Student: The site on my target, a helix-turn-helix domain protein from an unclassified Pelotomaculum, has a conspicuous phenylalanine on one helix.

The target sequence is MPERAILKKHREKLGLTQQQVADIASINIRQYQRFESGERRISGTSFRIGAAIADILELDVHELVYNHTVEAYLKEKKEMERLKNQSEEE

The starting minibinder is SEEDEAIDAEYGDVIELALADSEADDDEEAPSPATKRAFAAFVLAEFDRLENGEITVDEFINAFMRFAYDNGIQFKYVIGLKKIAERWREKRQ

Structure prediction before any mutation:
Amino acid sequence: MPERAILKKHREKLGLTQQQVADIASINIRQYQRFESGERRISGTSFRIGAAIADILELDVHELVYNHTVEAYLKEKKEMERLKNQSEEE
Amino acid sequence: SEEDEAIDAEYGDVIELALADSEADDDEEAPSPATKRAFAAFVLAEFDRLENGEITVDEFINAFMRFAYDNGIQFKYVIGLKKIAERWREKRQ
């Protein structure tokens, strides 16, 4: 399930409007709507805002896709090191 | 041990990612390079305290989360470090 759908599902389960979530998280509604549209991800916003949204919506951070971003970076870095070590020029 | 060295390397890699990342969400300013360096130094110092048994894993996590909250560190780096800390705890149990 994509992150935007997880956010919407939890918000609707709790009976909250997008405006209510935005108000509690101290962001404007357009900022919040970008998370539910998929234009923005929790992983890229500040910890303050991400933590607030996760607390308001009662999200398990393991349901969010943040692991894929950090894991993707670590995999890419390991691949770059492997390719560098294969270079016979060094 | 080799696993302890791998965990230490993962902390270094996440911190390097945070230091290199110049972009923030359109709605926010990115933390300054000085703030990023202070975060890196803070996490590494607190991790030494954790390894020495001076603080618990929960105290370590709370400490860097509070720093990140106050200083605009991005969610992904905080959660990445938290997950590494939780793996560290699991291996000690």

How does the binder meet that ring?

Tutor: That is target F47, and binder M65, A68, Y69, F75 and V78 gather around it. Elsewhere, the binder's first helix lies along target Y73, L74 and K77, and an acidic binder loop faces target R34 and R40. All structures and outcomes here are computed, so they forecast binding without measuring it.

Student: Each step mutates the parent, the best binder so far. First come L17→M and E28→I. L17 rests on target Y73, and E28 hydrogen-bonds to target T45 and S46. Are they likely to harm binding?

Tutor: No, they are predicted to be neutral, so the parent stays. M17 keeps target Y73 and reaches V70, while I28 loses its partners. Either those hydrogen bonds matter little or the changes offset each other.

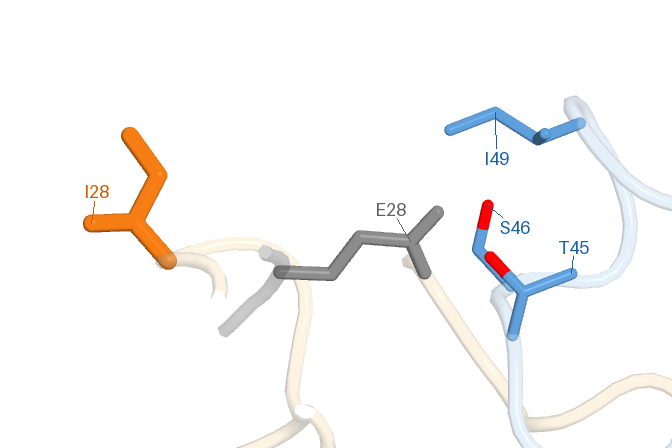
E28→I near target T45, S46 and I49, with the old side chain gray, the new one orange and target residues blue. Only one of the repeated predictions is pictured each time, with dashes for its possible hydrogen bonds; only those that persist from model to model count as bonds in the text.

Student: V78 sits against target F47, and G80 grazes target Y66. After V78→T and G80→A, does binding go down?

Tutor: Yes, predicted binding drops, and the binder has no reliable placement. A hydroxyl may suit the greasy F47 contact poorly, or alanine may crowd position 80.

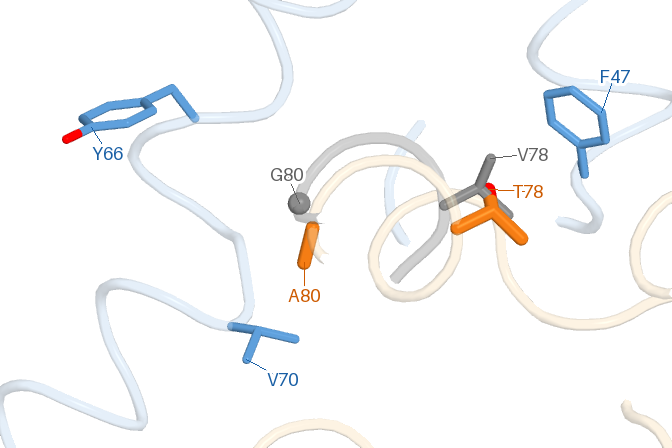
V78→T and G80→A with target F47, Y66 and V70.

Student: A18 has no lasting target contact, and K83 only brushes target Y66 and E71. Would A18→L with K83→M hurt the grip?

Tutor: No, the modelled grip improves, making this the parent. L18 has no steady partner, M83 brushes target H62, and binder D27 and E28 take over from D26 in pairing with target R40. Neither mutation can be credited alone.

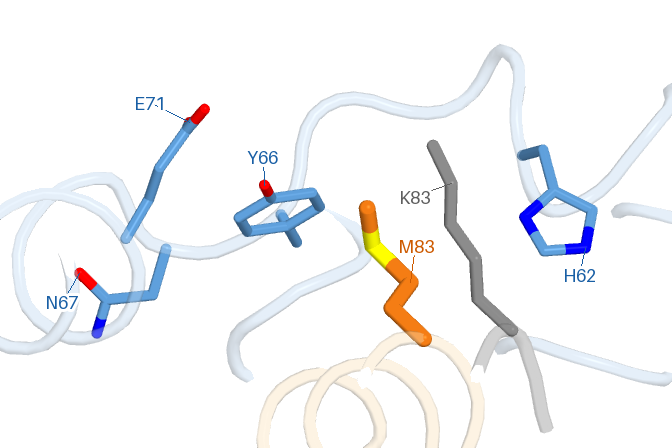
K83→M with target H62, Y66, N67 and E71.

Student: E51, in the second helix, makes no steady target contact. Is E51→M stronger or weaker than the parent?

Tutor: Neither, it is predicted to be about on par and is not kept. M51 also stays clear of the target, which probably explains it.

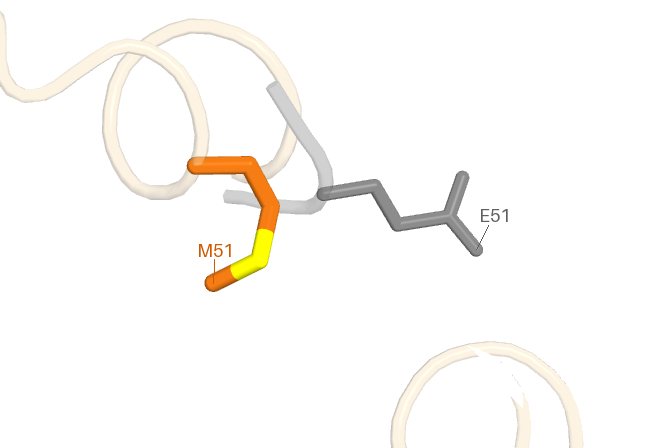
E51→M, with no target residue near enough to draw.

Student: F75 nestles among target I42, S43, F47, G50, V61 and L64, its backbone hydrogen-bonded to T45. E86 grazes target H62. Would you expect F75→R with E86→A to destabilise the complex?

Tutor: Yes, severely, by prediction, with no trustworthy pose left. Burying a charge in that largely nonpolar pocket is the likelier cause.

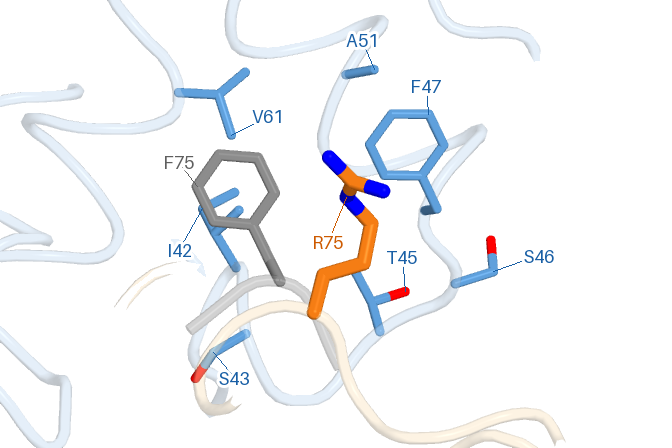
F75→R with target I42, S43, T45, S46, F47, A51 and V61.

Student: What about F75→E in that pocket, plus D25→Q, where D25 forms a salt bridge with target R40? Is that likely to be harmful?

Tutor: Yes, likely very harmful, and the docking becomes uncertain. The pocket seems to dislike either charge, though losing the bridge may contribute.

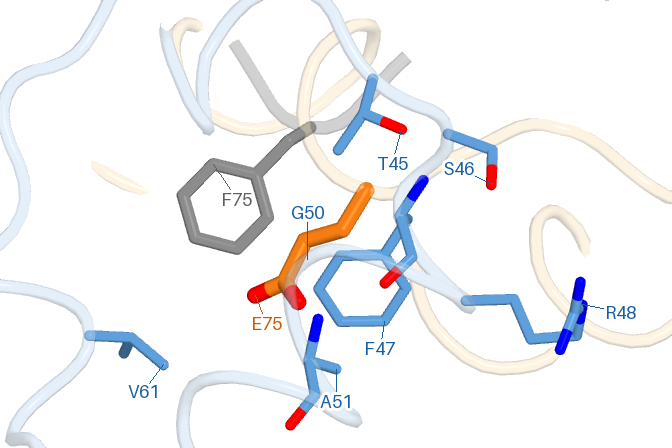
F75→E laid onto the earlier pose, with target T45, S46, F47, R48, G50, A51 and V61.

Student: E10 skims target L74, and I84 has no steady partner. Does binding fall after E10→R and I84→V?

Tutor: No, it stays level in the prediction, and the parent stands. Neither new side chain holds the target, so both positions look peripheral in this pose.

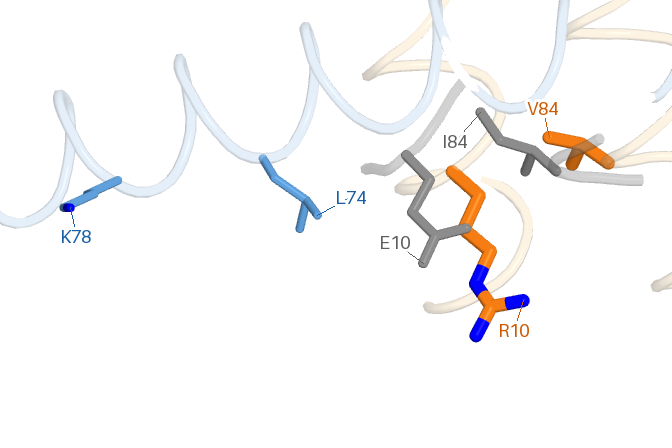
E10→R and I84→V with target L74 and K78.

Student: D13 leans on target L74 and pairs with target K77. Would D13→E, together with E51→M at that noncontacting position, loosen the grip?

Tutor: No, binding is expected to hold steady, so neither is adopted. E13 gives up L74 but keeps the salt bridge, suggesting either acid will serve, and M51 again has no partner.

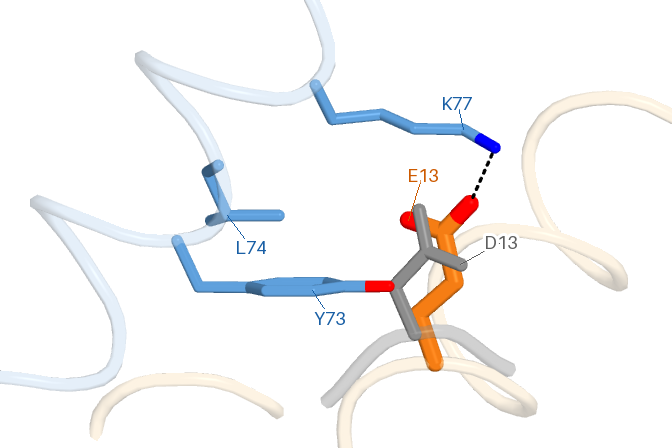
D13→E with target Y73, L74 and K77.

Student: E10→I changes the residue skimming target L74, and F75→Q the pocket residue. Stronger or weaker?

Tutor: Much weaker, as modelled, with no dependable pose. Glutamine is uncharged, so the common thread seems to be swapping a hydrophobic ring for a polar group. Each F75 replacement comes with another mutation, but all three agree.

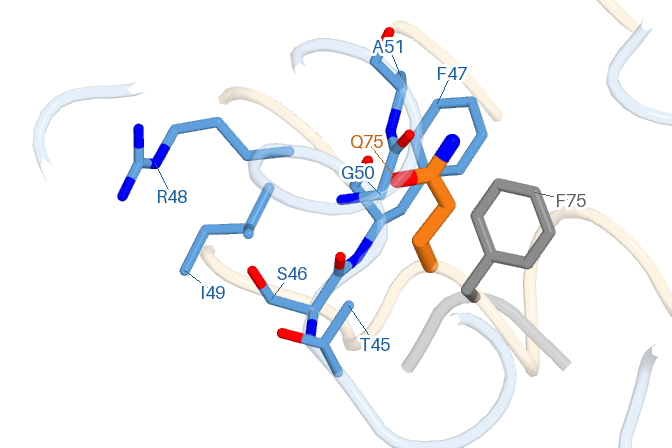
F75→Q laid onto the earlier pose, with target T45, S46, F47, R48, I49, G50 and A51.

Student: Binder Y77 only grazes target V70. Would Y77→S, with E10→R beside target L74, destabilise the complex?

Tutor: Yes, the predicted loss is large and the placement doubtful. E10→R is tolerated in its earlier pairing, so suspicion falls on Y77→S. So faint a contact hardly explains it; perhaps the tyrosine supports the binder's fold.

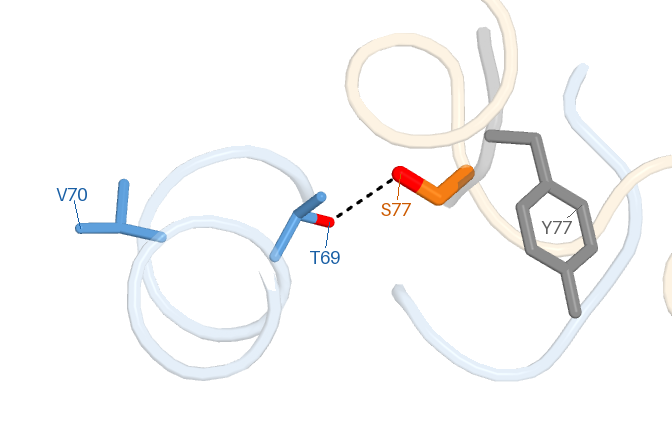
Y77→S with target T69 and V70.

Student: Are D13→Y and V78→Y likely to do harm, with D13 bridging to target K77 and V78 against target F47?

Tutor: Yes, great harm is predicted, and no convincing pose emerges. Tyrosine cannot form that salt bridge and may be too bulky at 78, but the effects cannot be separated.

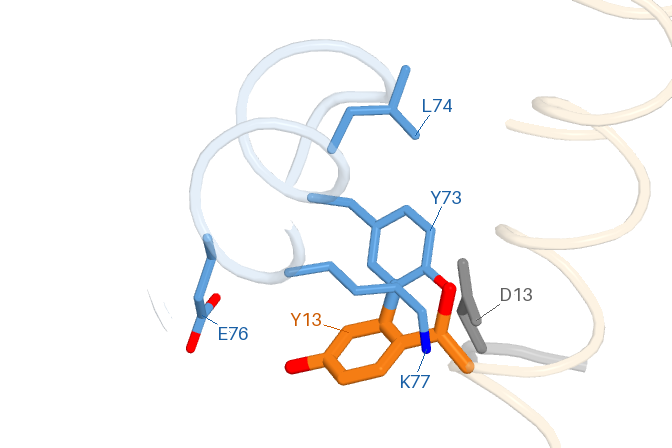
D13→Y with target Y73, L74, E76 and K77.

Student: K82 hydrogen-bonds to target H62. After K82→A, plus E10→V by target L74, is binding lower?

Tutor: Yes, computed binding is lower. Neither replacement holds the target, the binder shifts, and its F75 slips off target V61. The lysine may help set the pose.

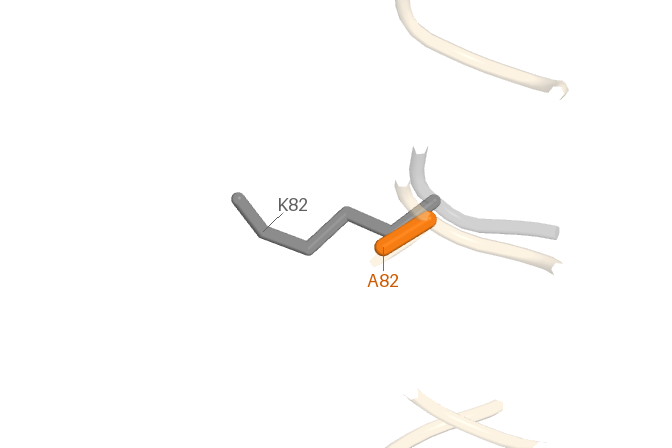
K82→A, with the old binder laid onto the new pose and no target residue near enough to draw.

Student: Would K82→L alone, at that same contact with target H62, hurt the grip?

Tutor: Yes, it is predicted to weaken it. Leucine cannot make the hydrogen bond, and loop salt bridges to target R34 and R40 go too. This isolates position 82, and suggests the lysine's polar tip matters more than bulk.

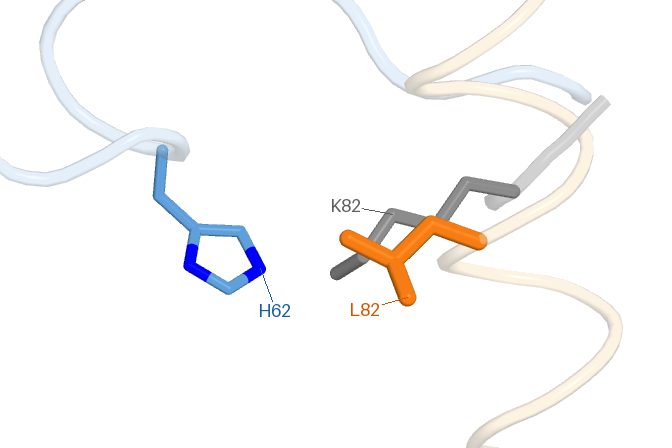
K82→L with target H62.

Student: D27 touches target Q31 and pairs with R34 and R40, while E86 grazes target H62. Is D27→K with E86→S stronger or weaker?

Tutor: Weaker, in the prediction. Both new residues lose contact, though binder D26 picks up target R40. A lysine facing arginines is plausibly repelled, but the serine may share the blame.

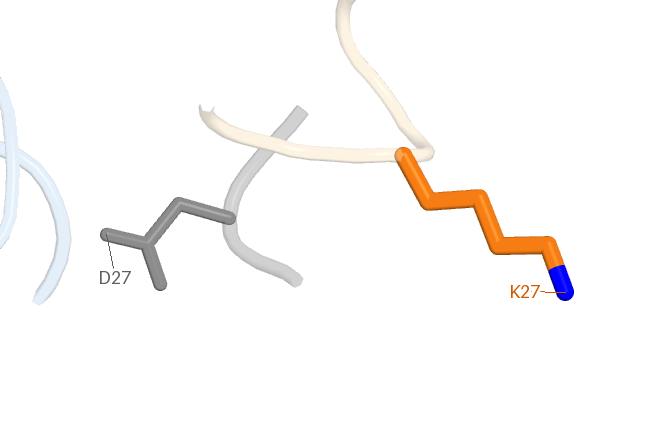
D27→K, with the old binder laid onto the new pose and no target residue near enough to draw.

Student: V57 has no steady target contact, and A68 sits against target F47. Do you expect V57→T and A68→G to destabilise things?

Tutor: No, the complex is likely stabilised, and this becomes the parent. T57 stays clear and G68 only skims target F47, but binder I79 now meets that ring, F75 reaches target V65, and M83 settles on target H62. Removing a methyl may allow closer seating, though T57 could contribute.

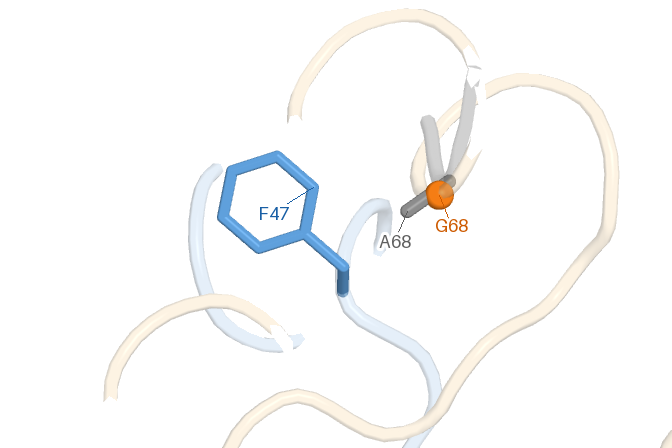
A68→G with target F47.

Student: S22, in the first helix, has no lasting target contact. Is S22→L likely to be harmful?

Tutor: No, it is predicted to be highly beneficial and is carried forward. L22 has no steady partner either, yet binder E10 now lies against target L74 and K77, and binder V14 against target Y73, while some loop contacts disappear. The effect looks indirect: leucine favors helices and may steady or reposition this one.

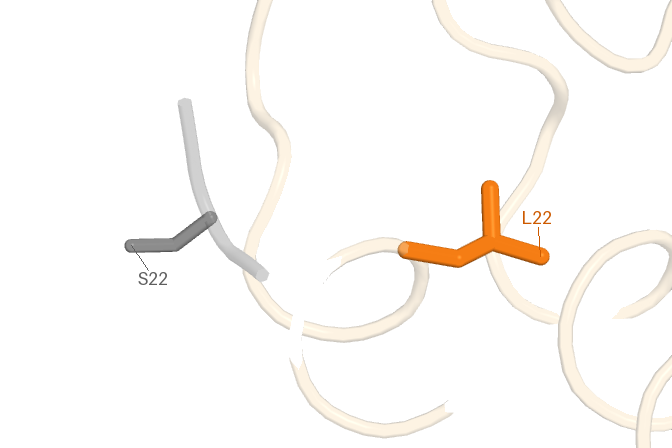
S22→L, with the old binder laid onto the new pose and no target residue near enough to draw.

Student: D27 now pairs with target R40, and Y69 lies on target F47 and R48. Does binding go down after D27→N and Y69→F?

Tutor: Yes, the modelled binding declines. F69 keeps both contacts, whereas N27 loses the bridge and merely brushes target G44. The missing charge is the likelier cause, consistent with D27→K, though neither is tested alone.

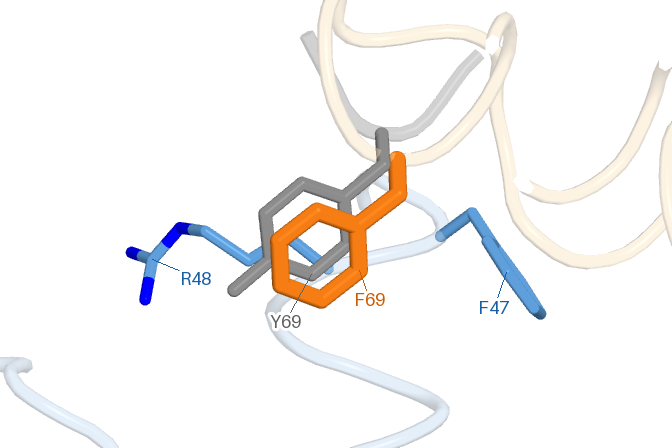
Y69→F with target F47 and R48.

Student: D13 pairs with target K77, and L18 now rests on target Y73. Would D13→G and L18→H hurt the grip?

Tutor: Yes, a large weakening is predicted. H18 keeps target Y73 and adds a hydrogen bond to it, but G13 loses the salt bridge. Glycine may also loosen the helix, and histidine may be a poorer fit than leucine.

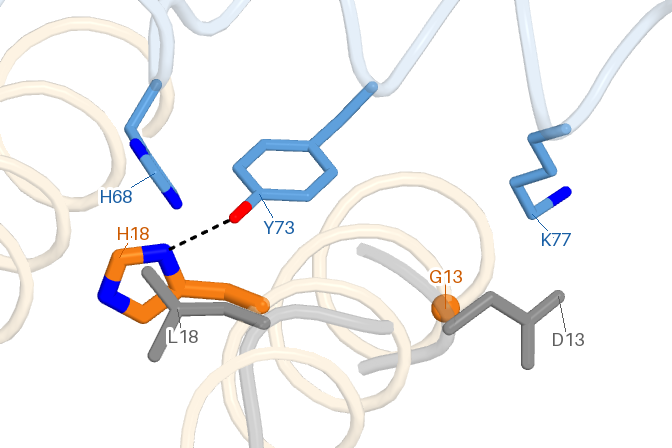
L18→H and D13→G with target H68, Y73 and K77.

Student: Which design comes out best overall?

Tutor: The one carrying A18→L, S22→L, V57→T, A68→G and K83→M. It is predicted to bind far better than the start, with a confidently modelled interface.

Its sequence is SEEDEAIDAEYGDVIELLLADLEADDDEEAPSPATKRAFAAFVLAEFDRLENGEITTDEFINAFMRFGYDNGIQFKYVIGLKMIAERWREKRQ

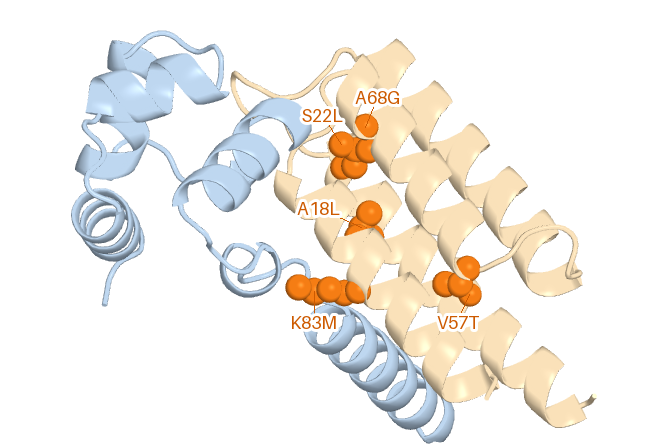
The final complex, target pale blue and binder pale orange, with side chains that differ from the start as orange spheres.

Student: So what does this target want from a binder?

Tutor: The predictions favor a hydrophobic anchor, binder F75, in the pocket lined by target I42, F47, V61 and L64. Around target F47 they favor nonpolar packing from binder M65, Y69, V78 and I79, perhaps with room left at 68. Nearby, binder M83 covers target H62, V65 and V70.

They also favor a first helix with leucine at 22, laying V14, L17 and L18 on target Y73, and acids at binder 13 and 27 facing target K77 and R40. Binder Y77 and K82 look worth keeping, although the lysine's hydrogen bond is not evident in the final model.

They disfavor polar or charged residues at 75 and, less certainly, threonine or tyrosine at 78 and removal of those acids.